Side-chain replacements in a minibinder against a helix-turn-helix regulator

The target was a helix-turn-helix transcriptional regulator from Actinomycetes: MRADPGRDGLALLVEGGLEEIARRAGVGSATLHRHFPTRQALLEAVFKDRVETLCTRAGNLLDEPDPGQALATWLHAVGAHAVGNRVLGASLMRDGAPALGETCHNMITKAGDALLTRAQAADTVRPDITITQLLKLVGAIAPATEQDADGPTEAGLLLAIAINGVHAR

The starting design was a 68-residue minibinder: SREEEIEEARRQIRNIQAEIDSGRLDRETAVLKRDIVKVFIRLFEAKGNDDIAAEFAALRDRFEALLA

This is the structural model for those sequences.
């Protein structure tokens, strides 16, 4: 079970009970239960924190001198987030957390729109696309390349093709 | 009480520090501990316990260095 890199610490969060998580994290079970009464509450907090980290990275990338590259770099990070949290996200949606899903989607969309708007203002990205369209492409490309021998490189190439397009408007 | 919660948090911080210092953490366990530590940063920030949140943030930074 633990030999699978895709199921490293994340598998424990998704499959383990709260007491096992507490034991493996090295925190007292009573301490964890006081702050997170249910496993669902803990998983929601972990997922939200990972989304917040992704959004903070977008803010930092606004300082990068190449707006098109900043957007592309961030879209790769979004793809990696989607793949790495696939099981966690599915578990949260199955257990009835649609409000969290909508909140996190809005956070990611707002962060990405800032990068896209900057890139469009600099003429490095075409003006007729939306962040929602780009996020749909990332959501399609990242899982499609997950199992490839050099998946992150292939995902990057496909995303670069999509962003640059073969047809200008 | 608030004081009991702060003392418990600092005890957990000391325990986690000792585990890092032991040099015996495998990668899976370190990732889990970092995720939990990051959640506690948010928790104590929300409670207005910025000093405790900063102590957990120092642990996060140690885990990020370890996992780099």
């Amino acid at each position: 079970m633990r030999a699978d890199p895709g199921r490293d610490g994340l598998a424990l969060l998704v499959e383990g009970g709260l007491e096992e998580i507490a034991r493996r994290a090295g925190v007292g079970s009573a301490t964890l239960h006081r702050h997170f009464p249910t496993r669902q509450a803990l998983l929601e907090a972990v997922f939200k924190d990972r989304v917040e980290t992704l959004c903070t990275r977008a803010g930092n990338l606004l300082d990068e001198p190449d707006p098109g590259q900043a957007l592309a770099t961030w879209l790769h990070a979004v793809g990696a987030h989607a793949v790495g949290n696939r099981v966690l996200g599915a578990s949260l949606m199955r257990d009835g957390a649609p409000a969290l899903g909508e909140t996190c989607h809005n956070m990611i969309t707002k962060a990405g729109d800032a990068l896209l708007t900057r890139a469009q203002a600099a003429d490095t990205v075409r003006p007729d696309i939306t962040i929602t369209q780009l996020l749909k492409l990332v959501g399609a490309i990242a899982p499609a390349t997950e199992q490839d021998a050099d998946g992150p490189t292939e995902a990057g190439l496909l995303l670069a093709i999509a962003i640059n397009g073969v047809h200008a408007r | 009480s608030r004081e009991e919660e702060i003392e418990e948090a600092r005890r957990q911080i000391r325990n986690i520090q000792a585990e890092i210092d032991s040099g015996r953490l495998d990668r899976e366990t370190a990732v889990l501990k970092r995720d939990i530590v990051k959640v506690f940063i948010r928790l104590f920030e929300a409670k207005g316990n910025d000093d405790i949140a900063a102590e957990f943030a120092a642990l996060r930074d140690r885990f990020e260095a370890l996992l780099a």

All structures and outcomes here were computed rather than measured.

The binder lay against the target mainly through its second helix. Its Leu32, Ile36, Val39 and Phe40 covered a nonpolar surface that included target Leu13, Ala25, Phe36, Leu42 and Val46. Alongside, binder Asp35, Lys38 and Arg42 made salt bridges with target Arg50, Asp49 and Glu52, while the first helix met the target between Val27 and His35. Each mutant was made from the running best, initially this design, and compared with it.

Mutant 1. Glutamate 5 to arginine, leucine 32 to glutamine and phenylalanine 40 to tyrosine were tried; predicted binding dropped sharply. Binder Glu5 had rested against target His35, binder Leu32 against target Leu12, Leu13, Arg24 and Ala25, and binder Phe40 against target Leu32 and Phe36. The mutant could not be placed reliably. Burying new polar groups may have been costly, but no single replacement could be blamed.

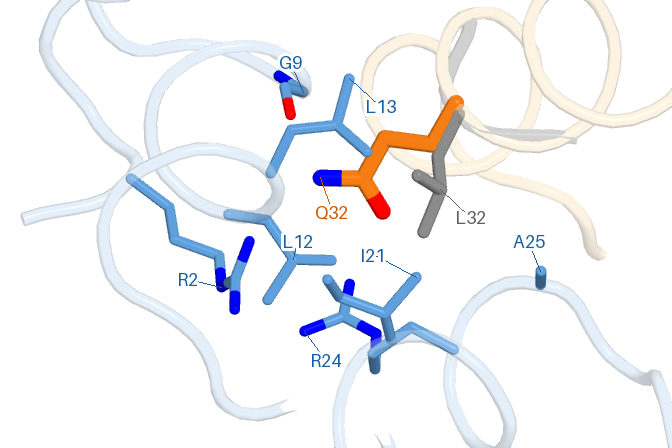
Leucine 32 to glutamine laid onto the earlier pose, with the old side chain gray, the new one orange and target residues, including Leu12, Leu13 and Ala25, blue. Throughout, dashed lines are the polar contacts of just the one model drawn; the text follows the consensus of the predictions, so the two can differ.

Mutant 2. There was reason to expect that lysine 38 to arginine with phenylalanine 44 to tyrosine made binding stronger. Arg38 kept the lysine's salt bridge to target Asp49 and hydrogen bond to target Thr53. Binder position 44 stayed peripheral, grazing target Thr31 instead of His35. Arginine's broad charged group may have fitted better, though the contacts did not explain the gain: binder Gln12 and Glu28 actually lost polar links to target Gly28 and Arg24. Both replacements were carried forward.

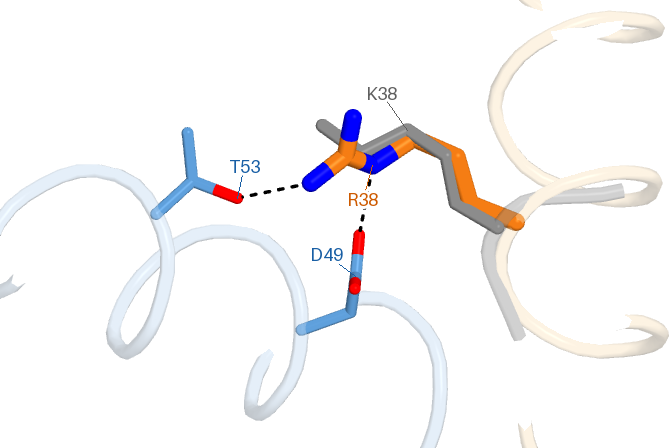
Lysine 38 to arginine, beside target Asp49 and Thr53.

Mutant 3. The change was aspartate 35 to asparagine with arginine 38 to histidine, and the predicted hold on the target was looser. Binder position 35 traded its salt bridge with target Arg50 for a hydrogen bond. Binder position 38 did the same with target Asp49 and lost target Thr53. Giving up both charge pairs at once was a plausible cause.

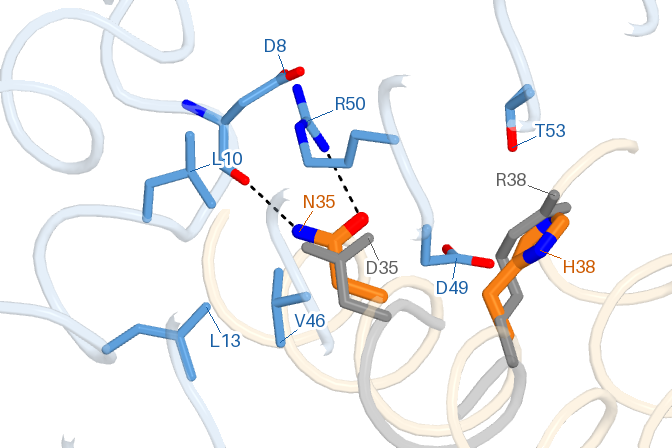
Aspartate 35 to asparagine and arginine 38 to histidine, with target Val46, Asp49, Arg50 and Thr53.

Mutant 4. Leucine 32 to isoleucine was tried alone; binding fell, per the model. The isoleucine still met target Leu13, Arg24 and Ala25 but no longer reached Leu12, and binder Glu28 came away from target Asp8. Isoleucine is as large as leucine but branches nearer the backbone, so shape seemed to matter here, beyond nonpolar character.

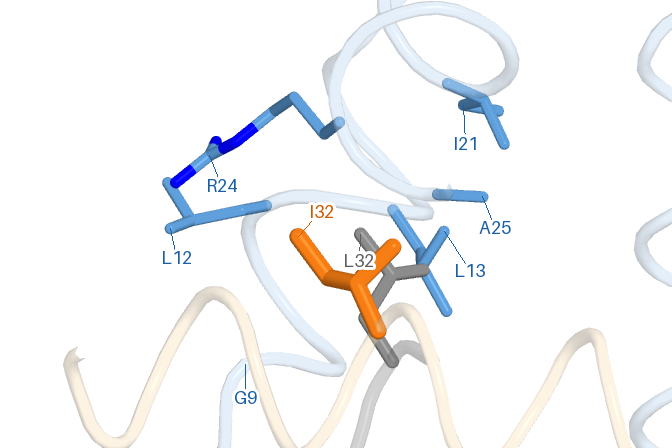
Leucine 32 to isoleucine, among target Leu12, Leu13, Arg24 and Ala25.

Mutant 5. Glutamate 28 to glutamine was expected to make binding neither stronger nor weaker. The glutamine lay against target Asp8 and Leu12 as the glutamate had, adding a hydrogen bond to the Asp8 backbone. A negative charge appeared dispensable here, and the running best stayed unchanged.

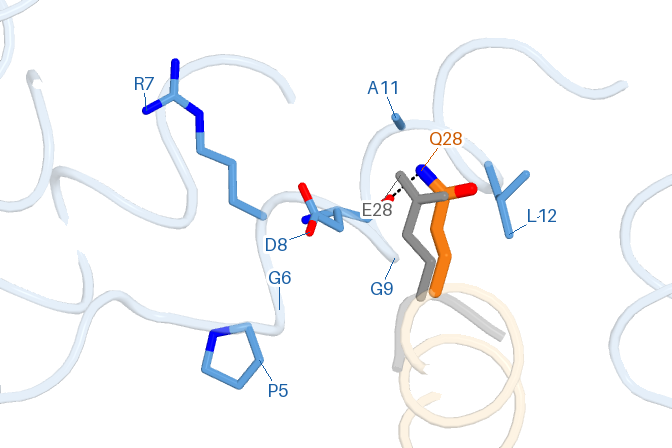
Glutamate 28 to glutamine, near target Asp8, Gly9 and Leu12.

Mutant 6. The change was lysine 33 to methionine with arginine 38 to methionine, and the modelled hold was far looser. Binder Lys33 had hydrogen-bonded to the backbone of target Arg24 and Ala25, while binder Arg38 had engaged target Asp49 and Thr53. Methionine cannot donate such bonds, which may explain why no dependable arrangement of the complex emerged.

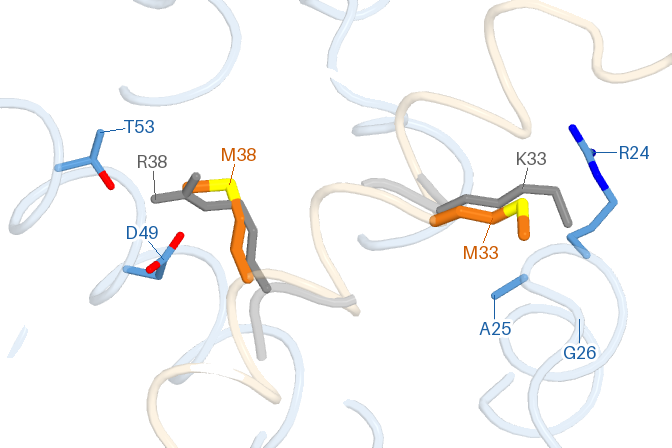
Lysine 33 and arginine 38 each to methionine, with target Arg24, Ala25, Asp49 and Thr53.

Mutant 7. Glutamate 28 to lysine and valine 31 to isoleucine were tried; computed binding held steady. Binder Lys28 still touched target Asp8 and Leu12 despite the reversed charge, and binder Ile31 reached target Pro5 as well as Gly9. This edge of the interface seemed permissive. Neither replacement was kept.

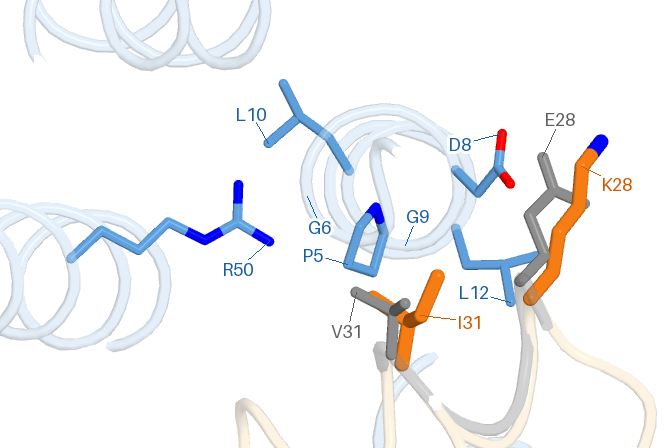
Glutamate 28 to lysine and valine 31 to isoleucine, near target Pro5, Asp8, Gly9 and Leu12.

Mutant 8. There was reason to expect that arginine 38 to tyrosine with leucine 43 to serine left binding about the same. The tyrosine only brushed target Asp49 and Thr53, giving up the salt bridge and hydrogen bond. The serine kept the leucine's contact with target His35 and added a hydrogen bond, while binder Phe40 and Tyr44 also settled against that histidine. These gains may have offset the losses. The running best stood.

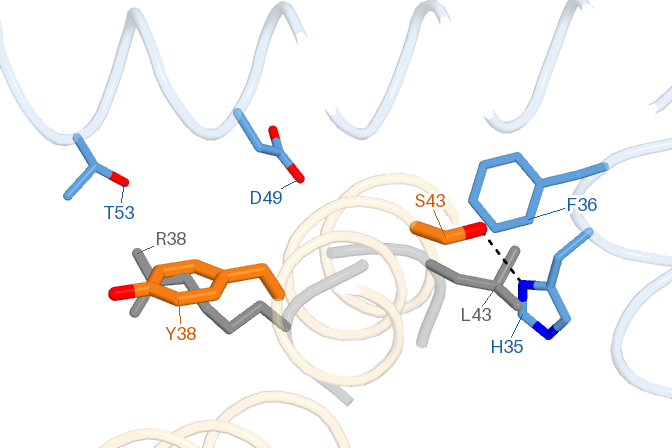
Arginine 38 to tyrosine and leucine 43 to serine, with target His35, Phe36, Asp49 and Thr53.

Mutant 9. The change was glutamate 28 to aspartate, leucine 32 to alanine and isoleucine 36 to valine, and the predicted hold was much looser. All three side chains became shorter, and no trustworthy placement was found. Binder Leu32 had covered the patch around target Leu13, and binder Ile36 had spanned target Ala25 and Leu42. Since position 28 had tolerated other residues, lost nonpolar packing was the likelier cause.

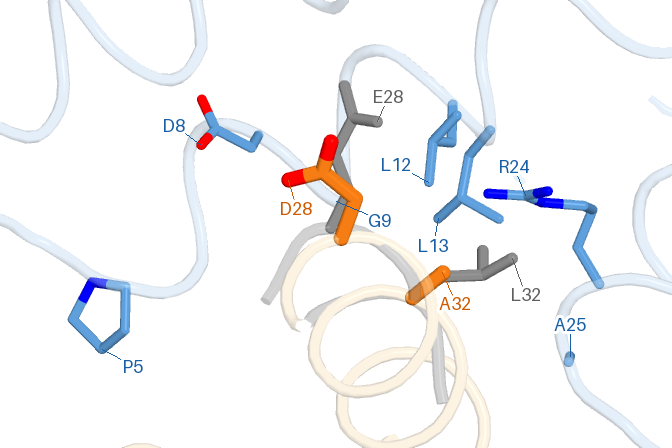
Glutamate 28 to aspartate and leucine 32 to alanine, with target Asp8, Leu12, Leu13 and Ala25.

Mutant 10. Glutamine 12 to aspartate was tried; binding rose, per the model. The aspartate stayed against target Val27 and restored the hydrogen bond to the target Gly28 backbone that the glutamine had lost earlier. Binder Asn15 also gained a hydrogen bond to the backbone of target Gly26, and binder Ile16 packed against that glycine. The shorter side chain may have let the first helix sit closer. This mutant became the running best.

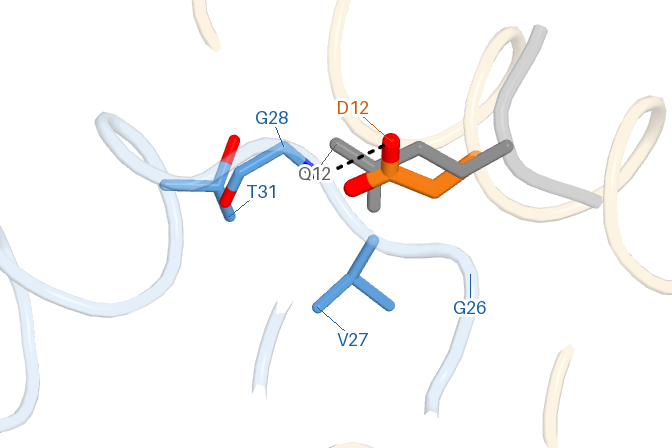
Glutamine 12 to aspartate, beside target Gly26, Val27, Gly28 and Thr31.

Mutant 11. Isoleucine 16 to histidine, leucine 43 to histidine and lysine 47 to serine were together expected to make binding much weaker. Binder His16 added a hydrogen bond to the target Ala25 backbone and binder His43 added another to target His35, but Ser47 lost the lysine's contact with that residue. Bonds from binder Asn15 to target Gly26 and from binder Arg38 to target Thr53 also vanished. The new hydrogen bonds apparently did not repay the disturbance.

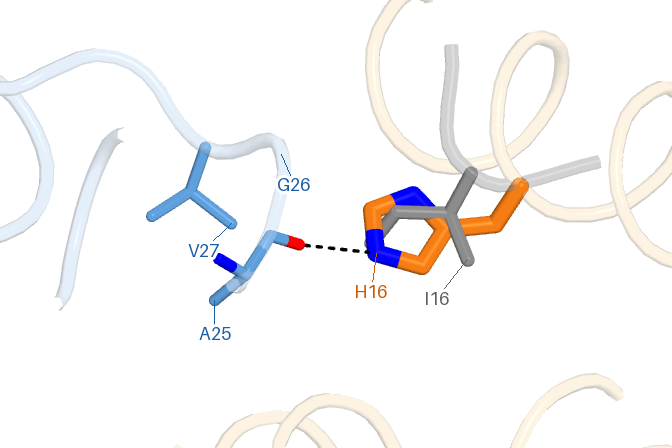
Isoleucine 16 to histidine, near target Ala25, Gly26 and Val27.

Mutant 12. The change was glutamate 8 to tryptophan with leucine 32 to tyrosine, and the computed hold was far looser. The tryptophan leaned on target Arg34, where the glutamate had formed a salt bridge. The tyrosine left target Leu13 for Ile21 and Ala25, keeping Arg24, while binder Asp35 and Ile36 lost their packing with target Val46 and Leu42. The bulky ring may have unseated the second helix, although the missing salt bridge could also have contributed.

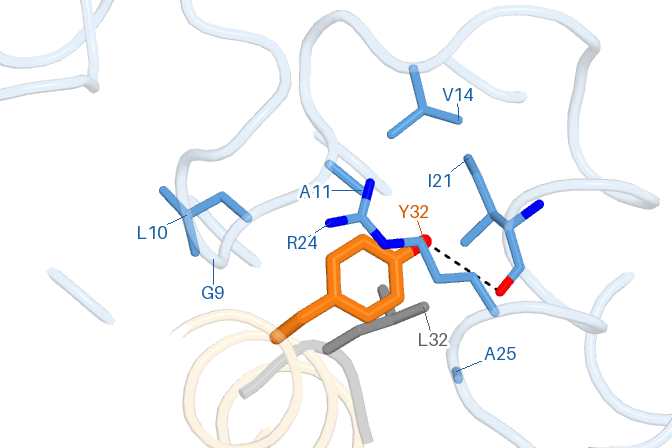
Leucine 32 to tyrosine, among target Ile21, Arg24 and Ala25.

Mutant 13. Aspartate 12 to isoleucine, valine 31 to tyrosine and arginine 38 to tryptophan were tried; modelled binding fell steeply. The isoleucine touched target Val27 but could not bond to Gly28, and the tyrosine met target Pro5 instead of Gly9. The tryptophan lay on target Asp49 without the arginine's salt bridge or bond to Thr53. Bulk seemed a poor substitute for these polar contacts.

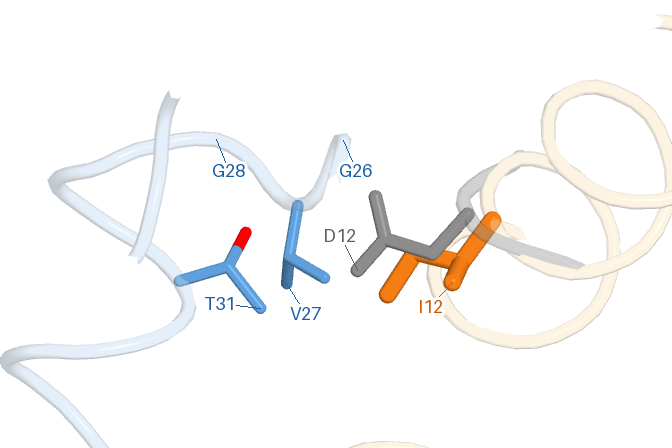
Aspartate 12 to isoleucine, beside target Val27 and Gly28.

Mutant 14. There was reason to expect that lysine 33 to isoleucine made binding weaker. Packing on target Ala25 survived, but the hydrogen bonds to the backbone of target Arg24 and Ala25 did not, and binder Asn15 and Ile16 parted from target Gly26. A target helix ends here, and the lysine's amino group had probably capped its exposed carbonyl oxygens.

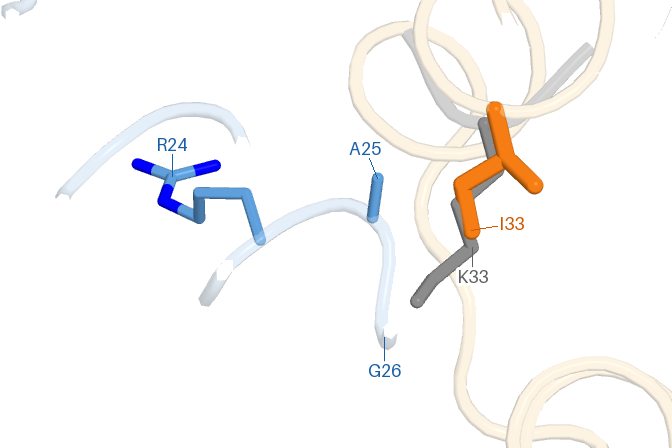
Lysine 33 to isoleucine, with target Arg24, Ala25 and Gly26.

Mutant 15. The change was aspartate 12 to threonine with glutamate 19 to leucine, and the predicted hold was looser. The threonine kept contact with target Val27 but missed the Gly28 backbone. Binder Glu19 had only skimmed target Ala25 and Gly26, and the leucine found no lasting partner. Binder Asn15 and Ile16 again left target Gly26, suggesting a less well seated first helix.

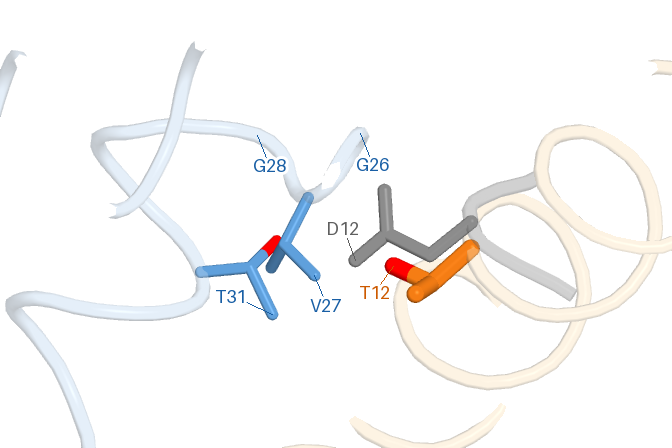
Aspartate 12 to threonine, near target Gly26, Val27 and Gly28.

Mutant 16. Aspartate 12 to asparagine and glutamate 28 to glycine were tried; binding stayed level, per the model. The asparagine preserved the contact with target Val27 and the bond to Gly28, and also bonded to target Thr31. The glycine retained little contact with target Leu12. Accepting a backbone hydrogen bond thus seemed more important than charge at binder position 12. The running best was retained.

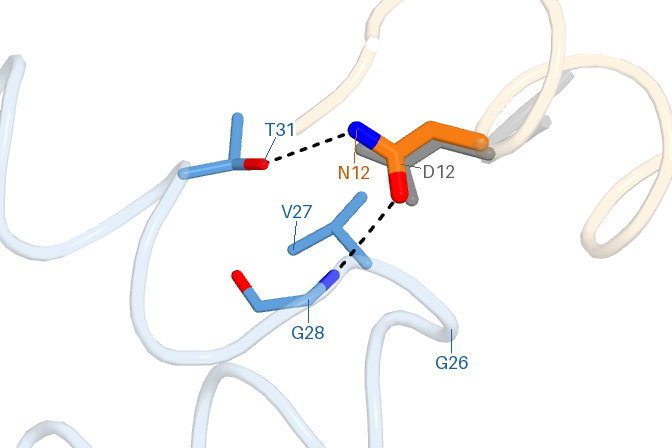
Aspartate 12 to asparagine, beside target Val27, Gly28 and Thr31.

Mutant 17. Alanine 9 to glycine, leucine 43 to valine and isoleucine 52 to valine were together expected to make binding stronger. Binder Val43 met target Phe36 as well as the leucine's partner His35. Binder Ile36 also reached target Val27, and binder Thr29 bonded to target Arg24. Positions 9 and 52, in the binder's first and third helices, had no consistent target contact before or after. The smaller side chains may have allowed a closer fit, but their contributions could not be separated. All three were kept.

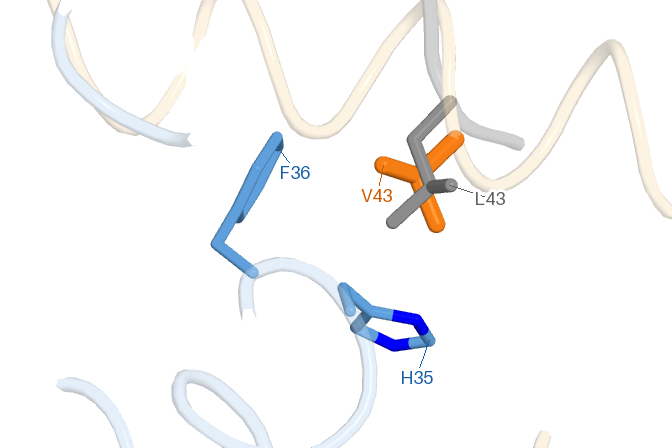
Leucine 43 to valine, with target His35 and Phe36.

Mutant 17 was the best design overall, with predicted binding far stronger than at the start. It carried Gly9, Asp12, Arg38, Val43, Tyr44 and Val52: SREEEIEEGRRDIRNIQAEIDSGRLDRETAVLKRDIVRVFIRVYEAKGNDDVAAEFAALRDRFEALLA

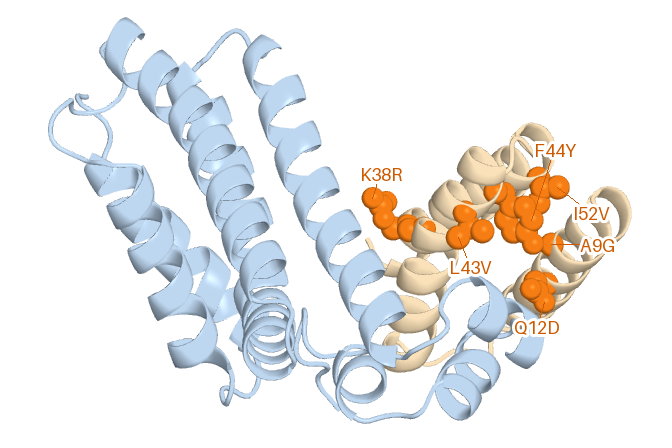
The whole final complex, with the target pale blue, the binder pale orange and side chains that differ from the start as orange spheres.

The predictions favored a nonpolar ridge on the binder's second helix, formed by Leu32, Ile36, Val39, Phe40 and Val43 and running from target Leu12 and Leu13 to Phe36. Leucine was preferred at binder position 32: even isoleucine fell short, and every mutant with a smaller, polar or aromatic residue there fared much worse, though each had other replacements too.

Around the ridge, they favored well-placed polar groups: aspartate or asparagine at binder position 12 for the target Gly28 backbone, and lysine at binder position 33 for the backbone of target Arg24 and Ala25. Binder Asp35, Arg38 and Arg42 complemented target Arg50, Asp49 and Glu52, although one mutant lost Arg38 without net cost while gaining contacts elsewhere. Binder position 28 tolerated varied side chains. The predictions argued against thinning the ridge at positions 32 and 36, neutralizing several charge pairs together, or trading hydrogen bonds to the target backbone for nonpolar bulk.